# Fitting an antibody to an NfeD family protein

How can an antibody cover exposed aromatic and aliphatic side chains while satisfying the charged groups among them? That was the problem posed by this site on an NfeD family protein from Enterobacteriaceae, where greasy strands adjoin loops bearing an aspartate and an arginine. Every structure and binding effect described here was computed, not measured.

Target sequence: VSRFKGKEFTLSDDIVNGKGQLLIGDTFWPVETLHNENYPAGTRVIVTDMQGITLKVMTIEDKNENKE

Starting antibody Fv: VH: QVQLQQPGAEVVKPGASVRLSCKASGYTFTDHSYNWVKQRPGQGLEWIGNIDPEFDFINHNEKFKSKATLTADTSSSTAYMQLSSLTSDDSAVYYCARASAEERGFVYWGQGTTLTVSS VL: DVQMTQSPASLSVSVGETVTITCRASENINKYLAWYQQKQGKSPQLLVYAASNLVAGVPSRFSGSGSGTQYSLKINSLQSEDFGSYYCQHFTGPLTTFGSGTKLEIK

Structure prediction before any mutation:
């Protein structure tokens, strides 16, 4: 079971073409947005799911609008 | 000084289990993942798996998923690997290692524990 | 799974020669590749990370290069302390794989 689900992180790098990386601890995890959204570094995201080693993320603003 | 301390040797009987330890010092234990690597005599390096003690998230090389159980004890800053149902194929040196955030490689290694499974 | 093919498996050379060790991936690994040296009886030591970045303190006679699926470690003017085994290592997030290794022996 992924312990990342529901946790918030700040992007250290841009998400481009819906894909990017998220630094958690000392490890860069591959991430994808739900609908190929792009977000700049500094964006606060929440992990909604994990598919293999890839983390699915959305912004905190999108979560508050119930876009999940 | 960053250090990963491992016991030098363990001798066990076939069929038993053993728990190998990796005690970290010189930094905040929960800021890093701990990786385990096997090396049989005269052979190459095999990654077994890792554990992130902050999130208690564990990854395994599929080959070792039923053989190795990874845990961590934050209060003692120690990562553990339990190896079960030991056979002579498990006789090897076992290293623990950790990365730095920037170098994406295992910068720090323990000295390794030599495990001998006596037939 | 990404397969890593490291070559040669062993190499017998003299001090002063230049050596190149290669590592080929079954798919693009985007320079997420490290090189290690291991002397007999000792822990591996990281030499190169991200394909081409030398770890502080590693002699400049070592260099890493490559992109995509092809990567190399070059040792110019080999010294006696350079004999040992060399491993490449690839990362995909938290997952990692070592190459099979190259044993570098004195001729």
């Amino acid at each position: 079971v992924s312990r990342f689900k529901g946790k918030e992180f700040t992007l250290s790098d841009d998400i481009v073409n819906g894909k990017g990386q998220l630094l958690i601890g000392d490890t860069f995890w591959p991430v994808e947005t739900l609908h190929n959204e792009n977000y700049p570094a500094g964006t606060r995201v929440i992990v909604t799911d994990m598919q293999g080693i890839t983390l699915k993320v959305m912004t905190i603003e999108d979560k508050n609008e119930n876009k999940e | 000084q960053v250090q990963l301390q491992q016991p030098g040797a363990e001798v066990v009987k076939p069929g038993a289990s053993v728990r190998l330890s990796c005690k970290a010092s010189g930094y905040t234990f929960t800021d890093h993942s701990y990786n385990w690597v096997k090396q049989r005599p005269g052979q190459g390096l095999e990654w077994i798996g890792n554990i992130d003690p902050e999130f208690d998230f564990i990854n395994h090389n599929e080959k070792f998923k039923s053989k190795a159980t990874l845990t961590a004890d934050t209060s003692s800053s120690t990562a553990y690997m339990q190896l079960s149902s030991l056979t002579s194929d498990d006789s090897a040196v076992y290293y623990c290692a950790r990365a730095s955030a920037e170098e994406r490689g295992f910068v720090y290694w323990g000295q390794g524990t030599t495990l001998t499974v006596s037939s | 799974d990404v397969q890593m093919t490291q070559s040669p498996a062993s190499l017998s050379v003299s001090v002063g020669e230049t050596v190149t060790i290669t590592c080929r991936a079954s798919e693009n690994i985007n320079k997420y590749l490290a090189w290690y040296q291991q002397k007999q009886g000792k822990s591996p030591q990281l030499l190169v990370y991200a394909a081409s970045n030398l770890v502080a303190g590693v002699p400049s006679r070592f260099s890493g290069s490559g992109s995509g699926t092809q990567y190399s470690l070059k040792i110019n003017s080999l010294q006696s302390e350079d004999f040992g085994s060399y491993y490449c290592q690839h990362f995909t997030g938290p997952l990692t794989t070592f190459g099979s290794g190259t044993k570098l022996e004195i001729k």

Numbering is sequential along each chain. Antibody residues are marked HC (heavy chain) or LC (light chain), and unmarked residues are the target's. Each design was made from, and compared with, the best so far: the incumbent.

Initially, HC His32 and HC Ser33 hydrogen-bonded to Asp26, HC Phe55 and HC Phe57 covered Phe4, and HC Arg104 rested against Phe28. The third LC loop gathered around Ile53.

## The hydrophobic patches and their borders

Design 1 carried HC p.Asp56Glu / LC p.Pro94Arg, and the modelled interface deteriorated. HC Asp56 had grazed Arg3, while LC Pro94 had nestled against Thr27, Trp29 and Ile53. A long, charged arginine may suit that niche poorly, but no reliable pose emerged to show it.

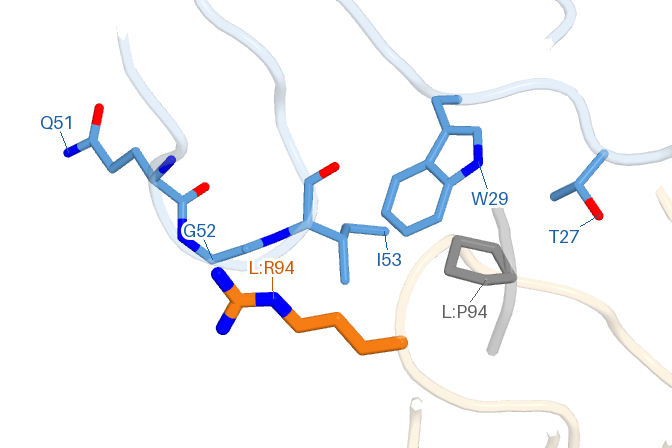
LC p.Pro94Arg overlaid on the earlier pose near Thr27, Trp29 and Ile53, with the old side chain gray, the new one orange and target residues blue. In every panel, a dashed line is a polar contact in that particular model; the text follows the consensus of the predictions, so the two can differ.

With HC p.Ser33Lys / HC p.Phe57Val, design 2 deteriorated sharply in the model. HC Ser33 had bonded to Asp26 through its backbone, and HC Phe57 had touched Phe4, Trp29 and Met50. The new complex could not be placed with confidence, leaving the cause open.

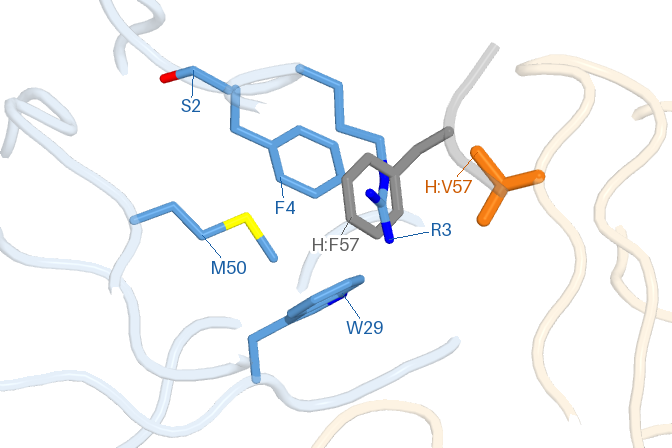
HC p.Phe57Val beside Arg3, Phe4, Trp29 and Met50.

Design 3, HC p.His32Arg / LC p.Thr92Ile, left the modelled interface essentially unchanged. The arginine still touched Asp26 but lost the histidine's hydrogen bond, and isoleucine met Ile53 as threonine had. HC Ser33 gained a bond to Asp26, whereas HC Asp52 came close to that like charge, so gains and losses may have cancelled.

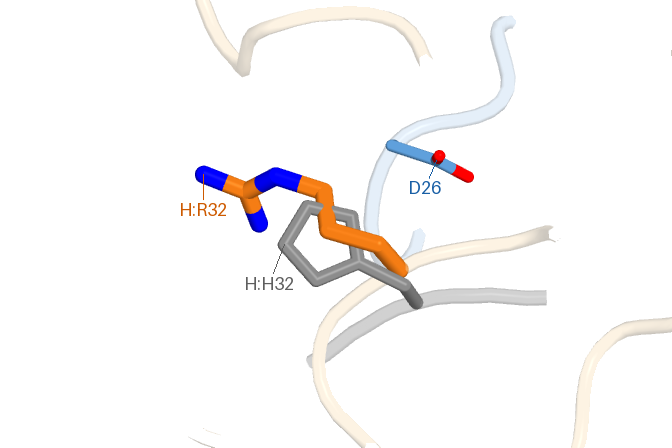
HC p.His32Arg next to Asp26.

Design 4 combined HC p.Phe55Ile / HC p.Phe57Asp / LC p.Gly93Ser, and the modelled interface deteriorated severely. No dependable pose was found. The edits removed both rings covering Phe4, including the one against Lys7 and Ile24, and put a carboxylate by a greasy patch, plausibly a costly exchange. LC Gly93 had only skimmed the target.

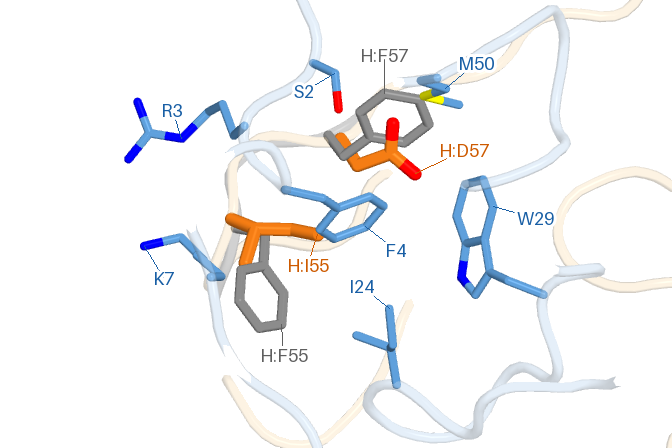
HC p.Phe55Ile / HC p.Phe57Asp overlaid on the earlier pose near Phe4, Lys7, Ile24 and Trp29.

Design 5 introduced HC p.Asp52Met / HC p.Arg98Asn / LC p.Thr92Phe. The modelled interface improved, making this the incumbent. Neither charged residue had held a steady contact; now HC Met52 lay against Phe4 and Ile24, and HC Asn98 brushed Asp26. Where threonine had touched Ile53, LC Phe92 spread across Gln21, Phe28, Trp29 and Pro30. Greater hydrophobic coverage and one less acid near Asp26 probably helped, though no edit was isolated.

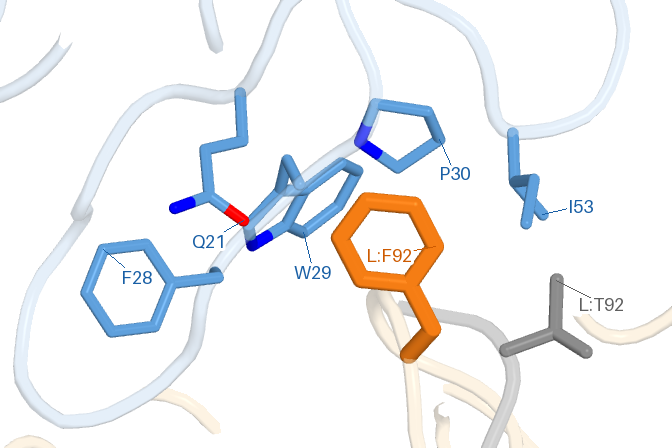
LC p.Thr92Phe among Gln21, Phe28, Trp29, Pro30 and Ile53.

## The Asp26 loop and neighboring strands

For design 6, HC p.Ala99Lys / LC p.Phe91Tyr, the modelled interface deteriorated. Lysine gave up alanine's backbone bond to Asp26 but hydrogen-bonded to Thr27, while tyrosine lost phenylalanine's contact with Thr27. Around Asp26, bonds from HC Asp31 and HC His32 disappeared and HC Ser33 gained one.

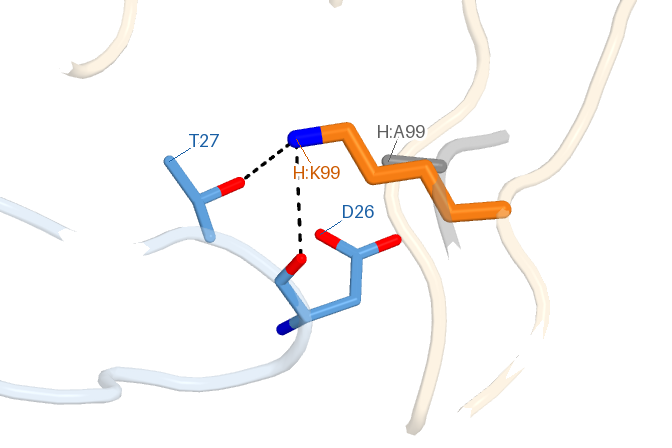
HC p.Ala99Lys beside Asp26 and Thr27.

Design 7 paired HC p.Ala99Lys / LC p.Gly93Asn, and the modelled interface held level. Lysine again bonded to Thr27, with the same rearrangement around Asp26. Asparagine exchanged glycine's backbone bond with Phe28 for contact with Pro30 and Ile53. The comparison cast suspicion on the tyrosine in design 6.

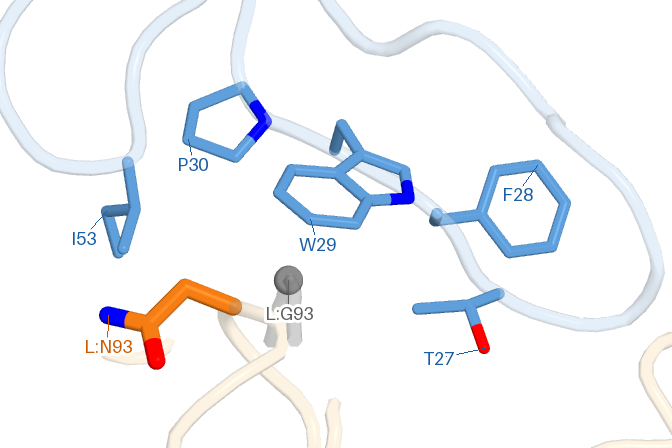
LC p.Gly93Asn near Phe28, Pro30 and Ile53.

Design 8 made HC p.Phe106Leu / LC p.Tyr32Leu / LC p.Phe91Tyr, and the modelled interface deteriorated greatly, leaving no trustworthy pose. LC Phe91 had touched Thr27, but LC Tyr32 had only grazed Gln21 and HC Phe106 had no steady contact. These modest contacts did not explain so large a loss.

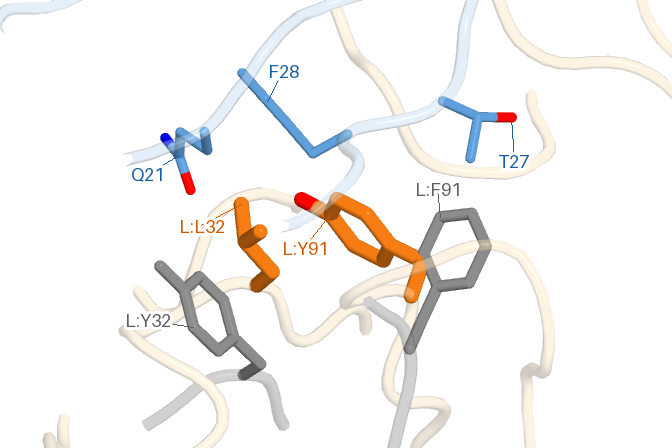
LC p.Tyr32Leu / LC p.Phe91Tyr near Gln21, Thr27 and Phe28.

Under HC p.Asp31Phe / HC p.Met52Ile, design 9 saw the modelled interface deteriorate. Phenylalanine merely skimmed Gly25 and Asp26, losing aspartate's backbone bond to Asp26. Isoleucine met Trp29 instead of Phe4 and Ile24, perhaps because a branched side chain could not follow methionine's flexible path.

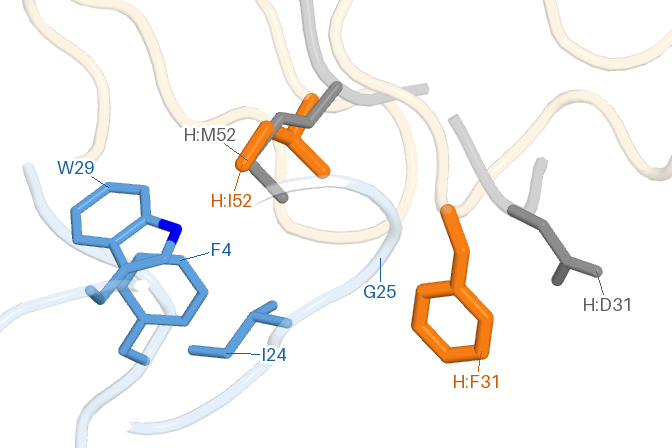
HC p.Met52Ile / HC p.Asp31Phe near Phe4, Ile24, Gly25 and Trp29.

Design 10, HC p.Ala99Lys / HC p.Arg104Lys / LC p.Gly93Thr, made no real difference to the modelled interface. HC Lys99 bonded to the Asp26 backbone, and HC Lys104 kept arginine's contact with Phe28 but not its bond to Gln21. Threonine, like asparagine earlier, traded the Phe28 backbone bond for Pro30 and Ile53.

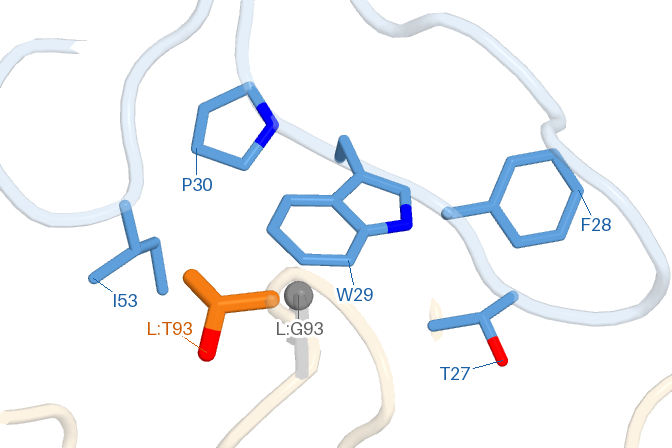
LC p.Gly93Thr near Phe28, Pro30 and Ile53.

In design 11, HC p.Ser100Arg / LC p.Phe91Tyr, the modelled interface deteriorated steeply. HC Ser100 had lightly touched Asp26, so arginine offered a complementary charge, yet no credible pose resulted. Its bulk, or the hydroxyl added where LC Phe91 met Thr27, may have been responsible.

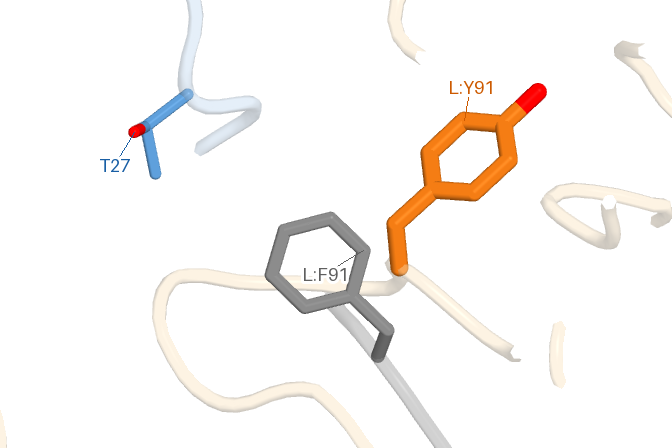
LC p.Phe91Tyr beside Thr27.

## Around Arg3 and Trp29

Design 12 brought HC p.Asp56Arg / LC p.Pro94Arg, and the modelled interface deteriorated drastically. HC Asp56 had made a backbone bond to Arg3, and LC Pro94 had lain against Trp29 and Ile53. With the pose uncertain, repulsion from Arg3 and loss of the compact proline remained only plausible causes.

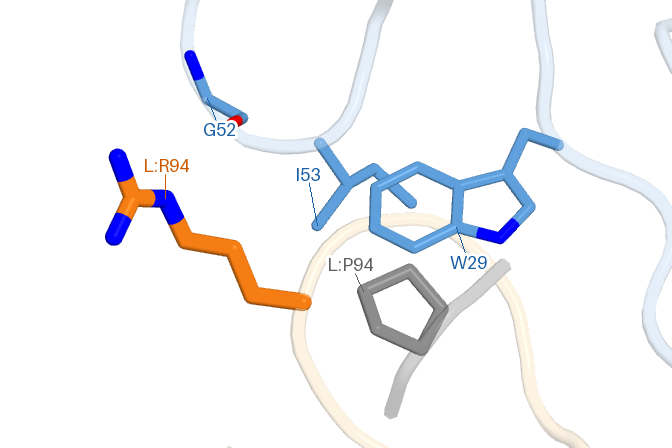
LC p.Pro94Arg overlaid on the earlier pose near Trp29, Gly52 and Ile53.

Design 13 joined HC p.Phe57Val / HC p.Ala99Lys; the modelled interface improved, and it became the incumbent. Valine kept phenylalanine's contacts with Arg3, Phe4 and Trp29, and lysine again bonded to Thr27. HC Met52 reached Trp29 and HC Asp56 settled against Arg3, perhaps using the freed space. Both edits had appeared in designs that brought no gain, so their company evidently mattered.

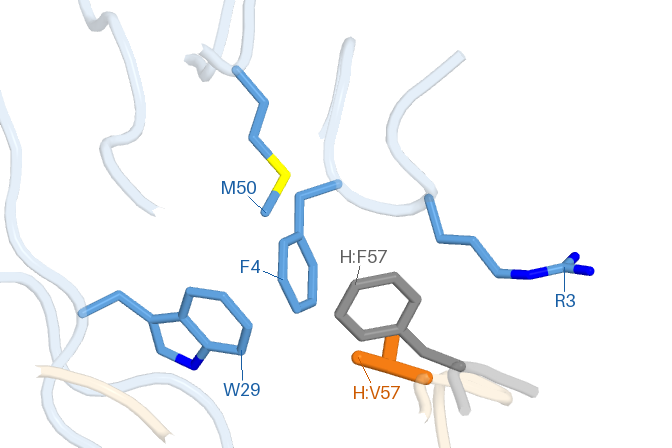
HC p.Phe57Val against Arg3, Phe4 and Trp29.

Design 14 carried HC p.Asp56Lys / HC p.Ala101Asp, and the modelled interface deteriorated. Lysine retained the backbone bond to Arg3 but forfeited aspartate's salt bridge. HC Asp101 scarcely reached Asp26, against which alanine had rested. Each edit set like charge near like, a probable cost.

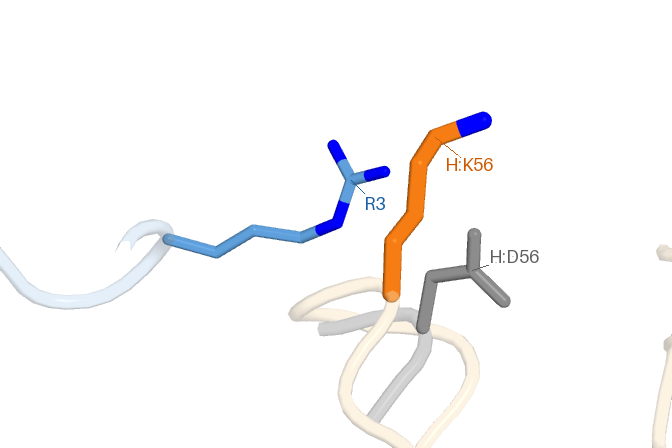
HC p.Asp56Lys next to Arg3.

## From Asp26 to Pro30

With HC p.Lys99Arg / LC p.Tyr32Asn in design 15, the modelled interface improved, and the incumbent changed. Arginine lay against both Asp26 and Thr27, without lysine's hydrogen bond to the latter. LC Asn32 dropped tyrosine's bond to Gln21, and HC Arg104 let go of Gln21 too. The broad guanidinium may have fitted better, but the contacts did not clearly explain the gain.

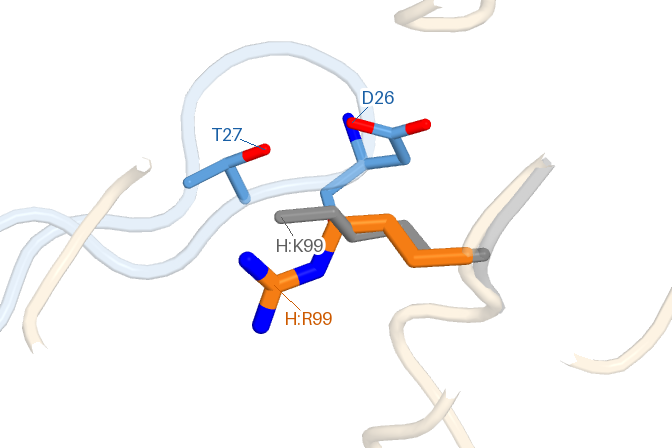
HC p.Lys99Arg beside Asp26 and Thr27.

Design 16 was HC p.Met52Leu / LC p.Gly93Ala, and the modelled interface deteriorated markedly. Methionine had pressed against Ile24 and Trp29, whereas leucine only brushed Phe4, Ile24 and Gly25, again suggesting that branching fitted badly. Alanine made firmer contact than glycine with Pro30 and Ile53, but LC Phe92 lost Pro30.

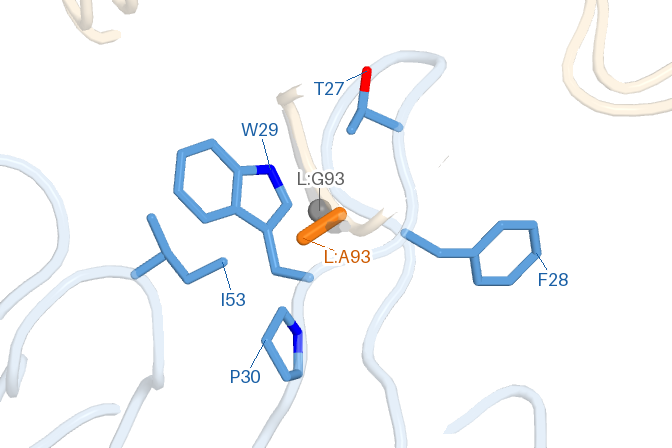
LC p.Gly93Ala near Trp29, Pro30 and Ile53.

Design 17 combined HC p.Arg99Lys / LC p.Phe91Tyr / LC p.Gly93Asn, and the modelled interface deteriorated. Lysine bonded to the Asp26 backbone but lost arginine's contact with Thr27. Tyrosine, replacing a ring by then without steady contact, reached Phe28, and asparagine met Pro30 and Ile53. Meanwhile HC Ala101 left Leu23 and Asp26, and LC Phe92 left Pro30, losses that may have outweighed the additions.

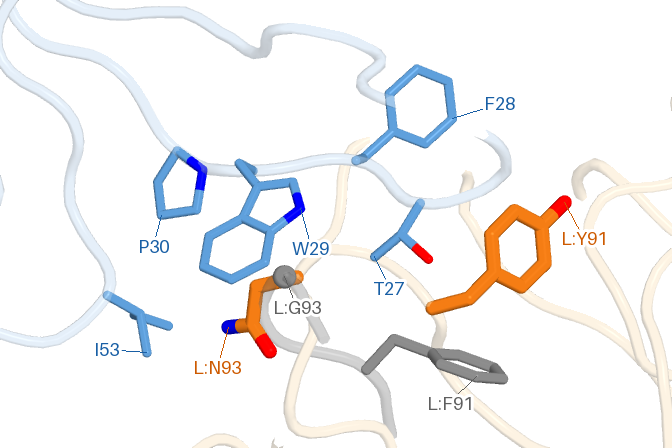
LC p.Gly93Asn / LC p.Phe91Tyr near Phe28, Pro30 and Ile53.

## The whole interface

Design 15 was the best overall, with a confidently modelled interface greatly improved over the start. It carried HC p.Asp52Met / HC p.Phe57Val / HC p.Arg98Asn / HC p.Ala99Arg / LC p.Tyr32Asn / LC p.Thr92Phe.

Final sequence: VH: QVQLQQPGAEVVKPGASVRLSCKASGYTFTDHSYNWVKQRPGQGLEWIGNIMPEFDVINHNEKFKSKATLTADTSSSTAYMQLSSLTSDDSAVYYCANRSAEERGFVYWGQGTTLTVSS VL: DVQMTQSPASLSVSVGETVTITCRASENINKNLAWYQQKQGKSPQLLVYAASNLVAGVPSRFSGSGSGTQYSLKINSLQSEDFGSYYCQHFFGPLTTFGSGTKLEIK

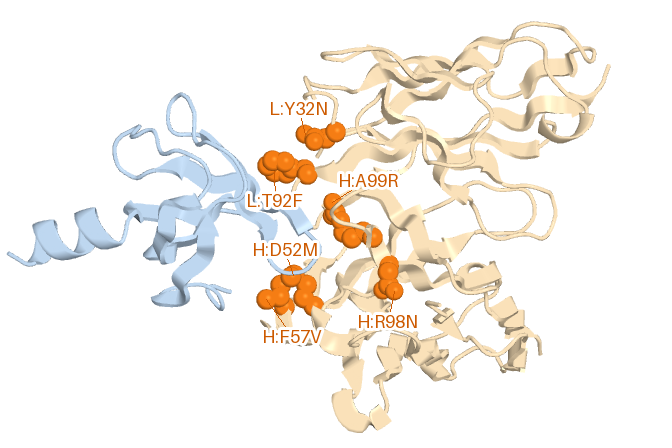
The final complex, with the target pale blue, the antibody pale orange and side chains differing from the start as orange spheres.

The predictions favored hydrophobic cover over Phe4, Ile24 and Trp29, from flexible HC Met52, aromatic HC Phe55 and compact HC Val57. Around Pro30 and Ile53 they favored LC Phe92, LC Pro94 and LC Leu95, with HC Arg104 against Phe28. Among polar contacts, they preferred an acid at HC 56 for Arg3, and Asp26 surrounded by hydrogen-bonding HC Ser33, long, basic HC Arg99 and small HC Ala101. Bonds to Gln21 appeared dispensable.

Although edits always came in combination, the predictions argued against like charges beside Arg3 or Asp26, branched residues at HC 52, arginine at LC 94 and tyrosine at LC 91. No design that enlarged LC Gly93 improved the modelled interface.